This site posed a problem of mixed chemistry: a binder had to cover aromatic and aliphatic side chains on the target's strands while also accommodating nearby charges and polar loops. The target was a DUF3305 domain-containing protein from Betaproteobacteria, and the binder was a nanobody. All structures were computed, and every statement about binding is a prediction from a modelled interface, not a measurement.

Target sequence: MSNSSTHPSFAVSIVMERVAIESRWQSHKWQPAGILPDDGSRQTSHVMSSTAELTEVLFPGFALQIYADEAEGYFLNVSSPHPQVFVMWRLMDALPEDAAGYALPHSVTLSYNEAARWMDAQEKVDAVAMPPQILEALAEWVKLNYKPPEKKQRIRPKSFESKEGRYKSGMSS

Starting nanobody, numbered sequentially rather than by an antibody scheme: QVQLQESGGGLVQPGGSLRLSCAASGSISGINLMGWYRQPPGKQREWVATILNGGDTLYADSVKGRFAISRDNAKNTVYLQMNDLKPEDTAVYYCNALDRYGDSWGQGTQVTVSS

The predicted pose of the binder on its target:
Amino acid sequence: MSNSSTHPSFAVSIVMERVAIESRWQSHKWQPAGILPDDGSRQTSHVMSSTAELTEVLFPGFALQIYADEAEGYFLNVSSPHPQVFVMWRLMDALPEDAAGYALPHSVTLSYNEAARWMDAQEKVDAVAMPPQILEALAEWVKLNYKPPEKKQRIRPKSFESKEGRYKSGMSS
Amino acid sequence: QVQLQESGGGLVQPGGSLRLSCAASGSISGINLMGWYRQPPGKQREWVATILNGGDTLYADSVKGRFAISRDNAKNTVYLQMNDLKPEDTAVYYCNALDRYGDSWGQGTQVTVSS
Repeated sequence: MSNSSTHPSFAVSIVMERVAIESRWQSHKWQPAGILPDDGSRQTSHVMSSTAELTEVLFPGFALQIYADEAEGYFLNVSSPHPQVFVMWRLMDALPEDAAGYALPHSVTLSYNEAARWMDAQEKVDAVAMPPQILEALAEWVKLNYKPPEKKQRIRPKSFESKEGRYKSGMSS
Repeated sequence: QVQLQESGGGLVQPGGSLRLSCAASGSISGINLMGWYRQPPGKQREWVATILNGGDTLYADSVKGRFAISRDNAKNTVYLQMNDLKPEDTAVYYCNALDRYGDSWGQGTQVTVSS
């Protein structure tokens, strides 16, 4: 059995929800609700459920790709109290506010660092719970593929601090 | 990084048709969706159509029923079939893809609808 040099990937569907809220200016809002496994049996989005208080829309065809240069971002995620999947999404202003495609998911990531870059770019980014199967696989990948930096244990006199960290950090990119 | 190359623009009379193409290359495995935007003369860039990896299509109201977006996965190419063209469709049309680093844009292709 060959072990692929390509990065693992998890096929997922994204659930977006439209939720009733208490507001004078809007009666509802859209947000990511969750991530489901995607076996490829569905090719198009569809409304999963719809009530006056809650509408859920499933968007198949996404993947959570693993990239080696995001390993730190994955480590930070799996080491957190509540590992998450980050969903980047946008409002499609040319559509009616209650349309199934109005709140459109664009990208997903398991990396805290990638999600932070999206937020710095002022994208809409929200977190949903990481499915346990994905968490197990990601944690194993991180264990095998990422070594956290060694941390210093004690404060040392500043006159003996080394320059190695600054110089070497520029070589890894 | 994703590179996008548009083609198929040109001059056409009202009521005519054009098909735009957008070929994607480079680091394309992370692309979740592709789409078309346009910038009419003197106006801001506006969304036209989107196609998701699963095949779903979305359209701005102004083009719904006249334009059709499609994708050839084997060629990593997205098409915009534009029918019943009107003078207000005159614009530079840009292909867009969203990947892990953000939006990627083509250089644009001019569509001019004039009698």

At the start, the binder's CDR1 residues N32 and L33 lay against target H106, while D56 in CDR2 hydrogen-bonded to target S45. CDR3 supplied R100 and D103, both in salt bridges. Each mutant was made from the best design so far, called the parent, and all substitutions were in the binder.

R100D made the modelled interaction much weaker. The arginine had rested against target Y67 and formed salt bridges with target D69, E70 and E114. Aspartate would bring a negative charge to this acidic patch, a likely reason that no reliable pose emerged.

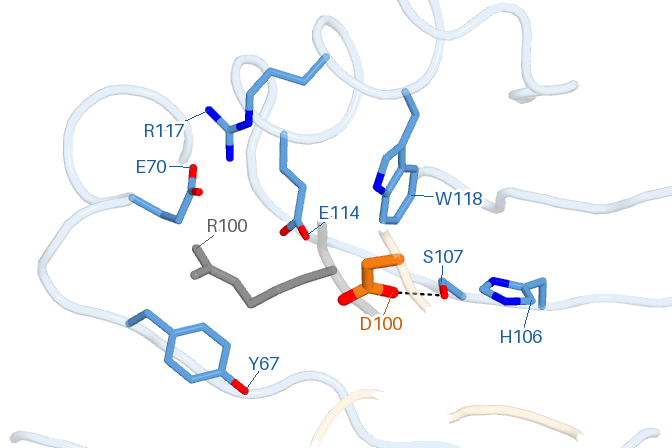
R100D near target Y67, E70 and E114, with the old side chain in gray, the new one in orange and target residues in blue. The close-ups each come from a single predicted structure, whose polar contacts are dashed; the text goes by what most predictions agree on, which may be fewer bonds.

With S29K+D103F, the modelled interaction also weakened sharply, and the binder could not be placed with confidence. S29 in CDR1 had made no consistent contact, whereas D103 had paired with target R90. Phenylalanine cannot form that salt bridge, although the added lysine may share the blame.

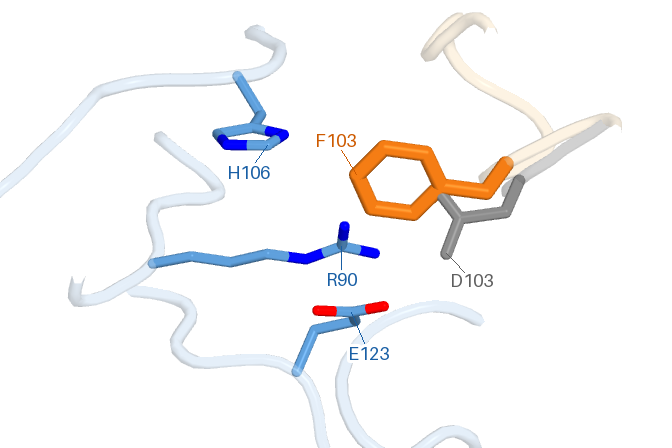
D103F, overlaid on the parent's pose, near target R90, H106 and E123.

L52Y+Y101F strengthened the modelled interaction greatly and became the parent. In CDR2, L52 had only grazed the target, but tyrosine packed against target F59 and F62 and hydrogen-bonded to the backbone of target P105. In CDR3, Y101 had brushed target D69, and F101 made no lasting contact. The gain came despite some losses, including the salt bridge from R100 to target E114. The contacts pointed to Y52 as the cause, but neither substitution was tested alone.

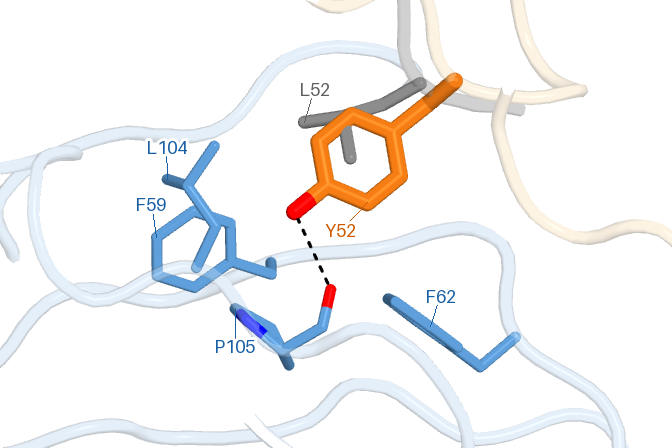
L52Y among target F59, F62, L104 and P105.

Y52F left the modelled interaction far weaker, with no dependable pose. Phenylalanine kept the ring and removed only the hydroxyl, suggesting that the hydrogen bond to target P105 was important for seating an aromatic group here.

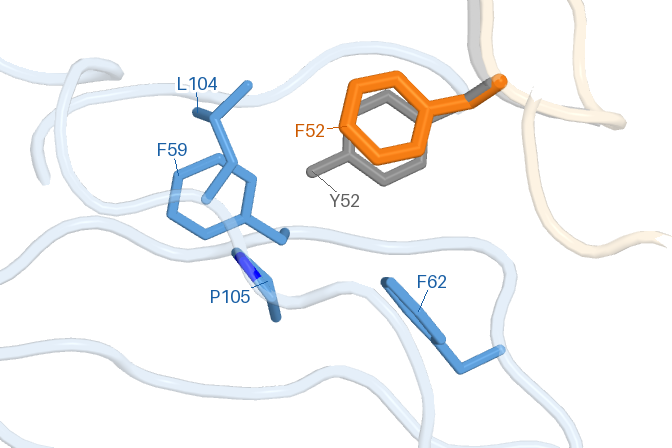
Y52F, overlaid on the parent's pose, beside target F59, F62 and P105.

The D56V mutant had a weaker modelled interaction. Aspartate had hydrogen-bonded to both the side chain and backbone of target S45. Valine packed against target Q43, T44 and P60, but this apparently did not repay the lost polar bonds.

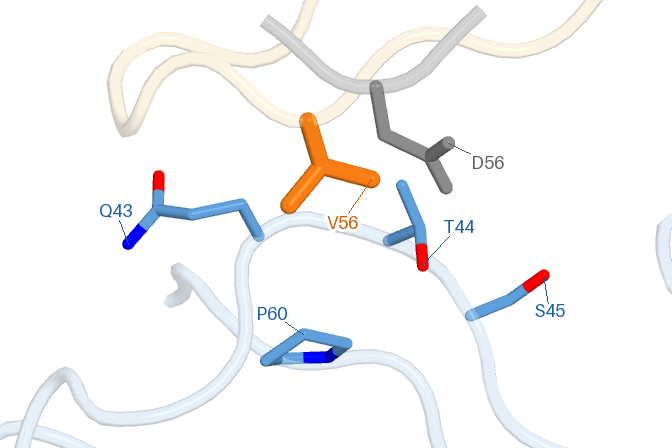
D56V beside target Q43, T44, S45 and P60.

G54F+R100I weakened the modelled interaction severely and yielded no convincing pose. G54 in CDR2 had only skimmed target Q43. Isoleucine at 100 could not keep the salt bridges to target D69 and E70, though the new bulk at 54 might also have interfered.

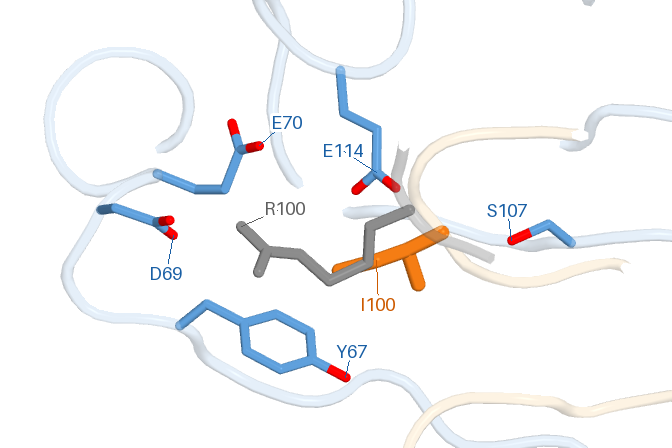
R100I, overlaid on the parent's pose, near target Y67, D69 and E70.

For G54Y+R100E, the modelled interaction was again much weaker. Y54 gained packing against target Q43, P60 and G61, while E100 lost the arginine's salt bridges and sat near the like charge of target E114. The charge reversal probably outweighed any benefit from the tyrosine.

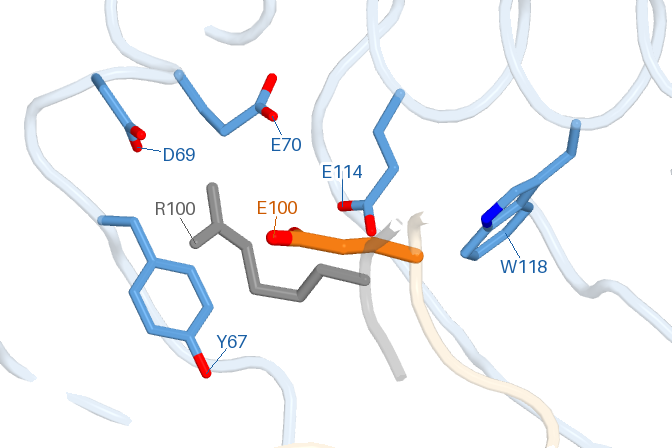
R100E near target D69, E70 and E114.

R100V alone made the modelled interaction far weaker and left the pose unresolved. Valine brought no repelling charge, so simply losing the arginine's reach and positive charge toward target D69 and E70 seemed sufficient. That reading fitted every replacement at this position.

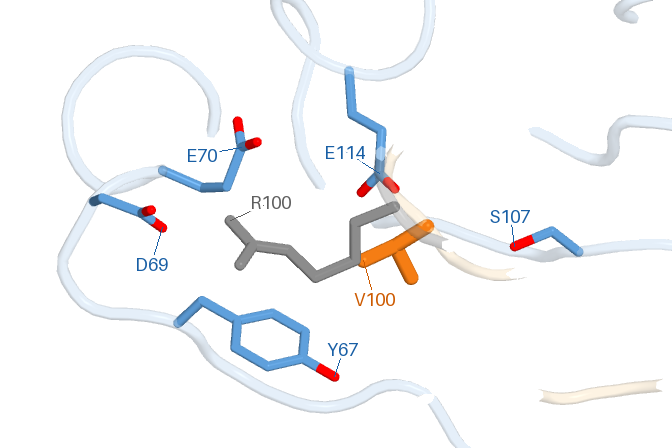
R100V, overlaid on the parent's pose, near target Y67, D69 and E70.

Y52M weakened the modelled interaction by a large margin. Methionine packed against target F62 and L104 but gave up target F59 and the bond to P105. A new backbone hydrogen bond between framework D61 and target D93 did not compensate. Taken with Y52F, this suggested that hydrophobic bulk could not replace a ring carrying a hydroxyl.

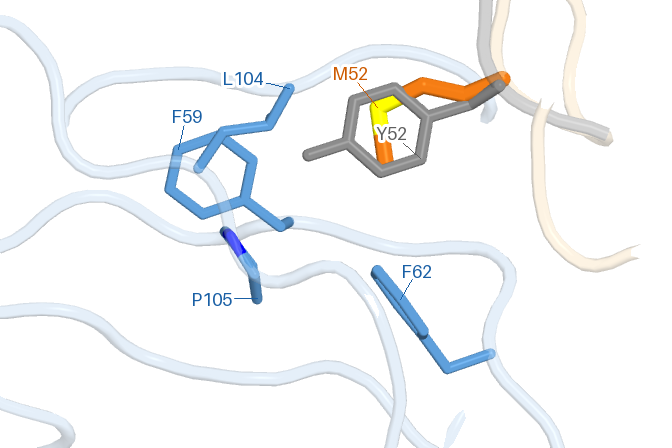
Y52M among target F59, F62, L104 and P105.

The modelled interaction became weaker with L98P. This CDR3 leucine had packed against target M88 and H106, and proline retained only H106. Binder N32 also lost its hydrogen bond to target S107. Proline's shorter reach toward M88, or its constraint on the backbone, could explain the result.

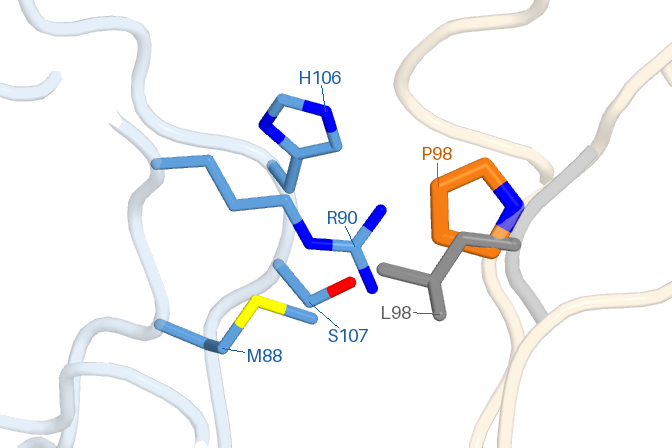
L98P near target M88, R90, H106 and S107.

N32T+D56Q produced a far weaker modelled interaction. N32 had packed against target F62 and hydrogen-bonded to target S107 and the H106 backbone, whereas threonine made only glancing contact. Q56 kept a bond to target S45 but lost the one to its backbone. Both substitutions removed backbone hydrogen bonds, and their costs could not be separated.

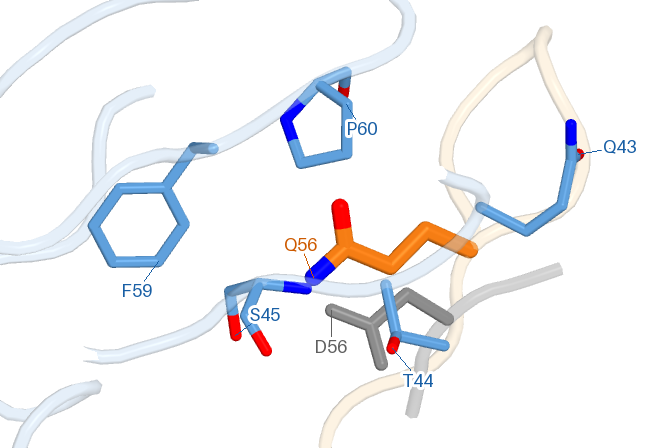
D56Q near target Q43, T44 and S45.

L98M made the modelled interaction stronger and was carried forward. Methionine kept the packing against target M88 but not H106, and binder D61 came to rest against target Y102. The bond from N32 to target S107 disappeared here too, so it was evidently dispensable. A flexible side chain may have fitted M88 better, although the contacts did not clearly explain the gain.

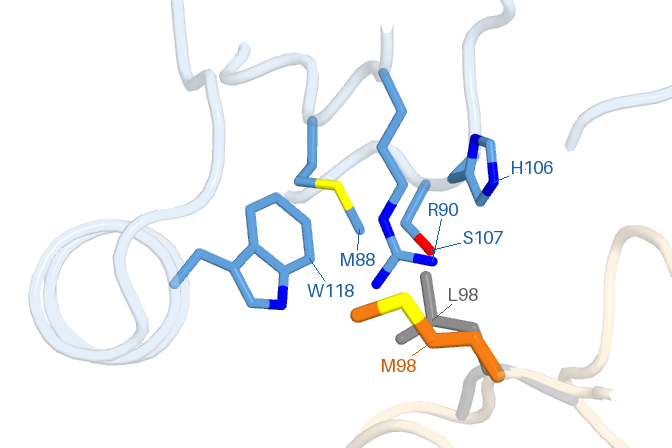
L98M near target M88, R90 and H106.

With L58Y, the modelled interaction grew stronger, and this mutant became the parent. The CDR2 leucine had made only marginal contact. Tyrosine packed against target F59 and L104 and hydrogen-bonded to target S45, plausibly filling the space better. Meanwhile, binder D61 left target Y102 and lay near the like charge of target D93.

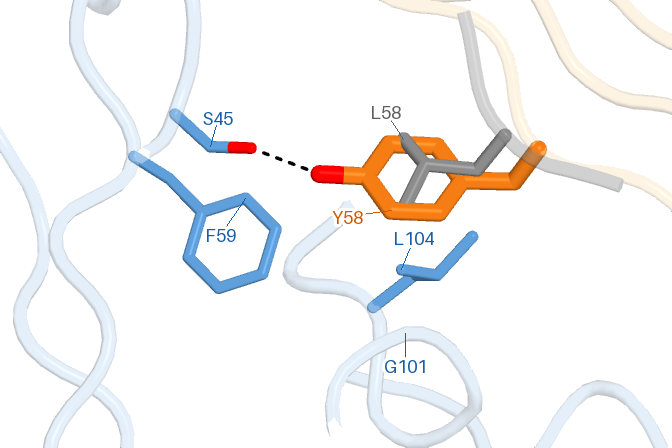
L58Y beside target S45, F59 and L104.

Y58H left the modelled interaction essentially unchanged, and tyrosine was retained. Histidine still packed against target L104 but lost S45 and F59. A ring against L104, common to both residues, therefore seemed to matter more than the tyrosine's extra contacts.

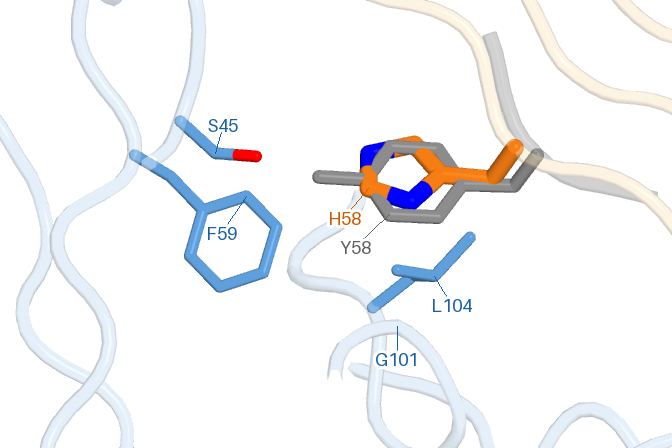
Y58H beside target S45, F59 and L104.

Y59N made little difference to the modelled interaction and was not kept. The binder's Y59, in CDR2, had grazed target Y102, and asparagine grazed target L95 instead, as befitted a position at the edge of the interface.

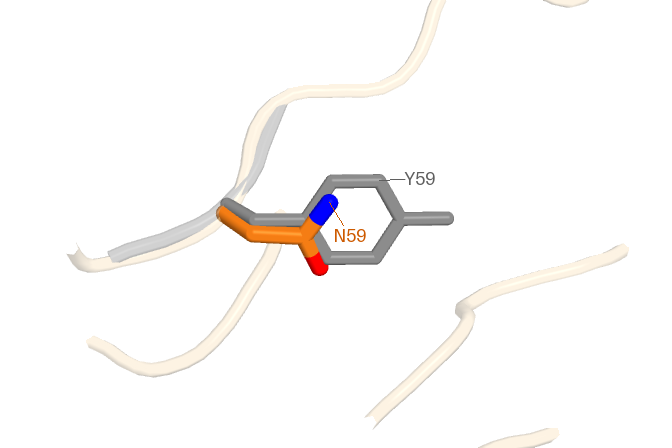
Y59N, with no target residue close enough to be drawn.

D103N made the modelled interaction much weaker, and no trustworthy pose remained. Asparagine is similar in size to aspartate but neutral. The result thus implicated the salt bridge to target R90, which apparently outweighed any repulsion from nearby target E123.

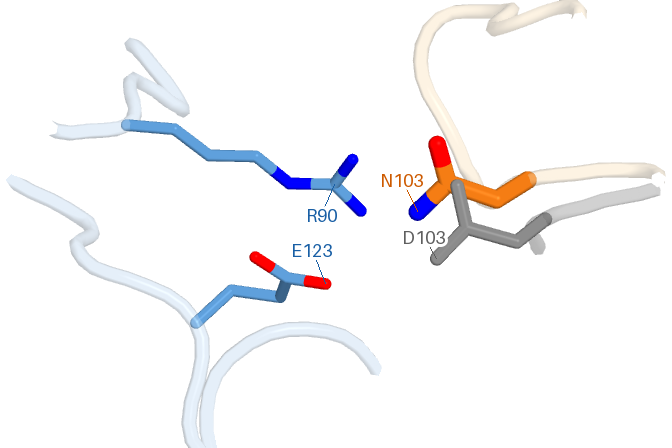
D103N, overlaid on the parent's pose, near target R90 and E123.

G30E+T50E gave a weaker modelled interaction. Position 30 in CDR1 brushed target Y67 both before and after. In CDR2, E50 kept the threonine's packing against target L104 and added a hydrogen bond to target H106. The contacts did not explain the decline, though partly burying a carboxylate may have been costly.

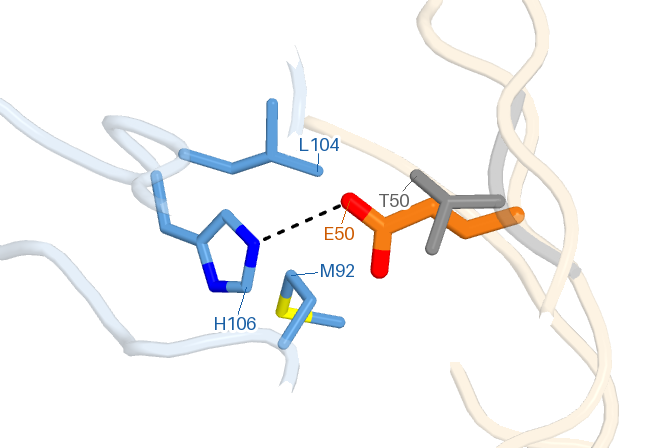
T50E near target M92, L104 and H106.

The best design overall carried L52Y+L58Y+L98M+Y101F. Its modelled interaction was far stronger than that of the starting nanobody, and its interface was predicted with confidence.

Final sequence: QVQLQESGGGLVQPGGSLRLSCAASGSISGINLMGWYRQPPGKQREWVATIYNGGDTYYADSVKGRFAISRDNAKNTVYLQMNDLKPEDTAVYYCNAMDRFGDSWGQGTQVTVSS

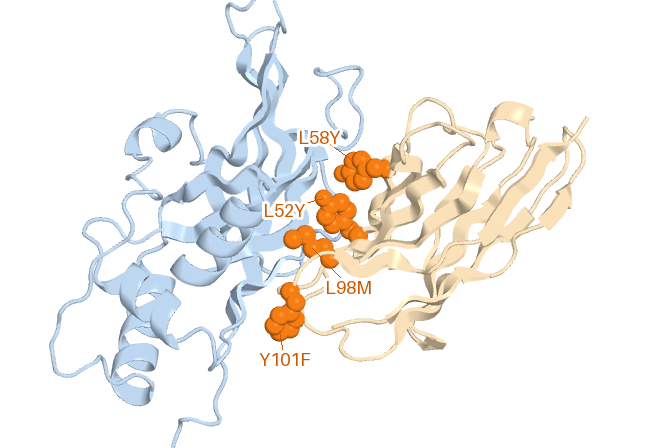
The final complex, with the target in pale blue, the binder in pale orange and side chains that differ from the start as orange spheres.

The predictions favored a binder that met the target's charges with arginine at 100, facing target D69 and E70, and aspartate at 103, facing target R90. They favored tyrosine at 52, with its ring against target F59 and F62 and its hydroxyl available to the P105 backbone. Position 58 suited tyrosine or histidine against target L104, and position 98 suited methionine against target M88. Aspartate at 56 and, less certainly, asparagine at 32 were worth keeping for their hydrogen bonds to the target backbone, while position 59 tolerated a change.

The predictions disfavored neutralizing or reversing the charge at 100, neutralizing 103, removing the hydroxyl at 52, trading the polar bonds at 56 for hydrophobic packing, putting proline at 98, and adding glutamates at 30 and 50 together.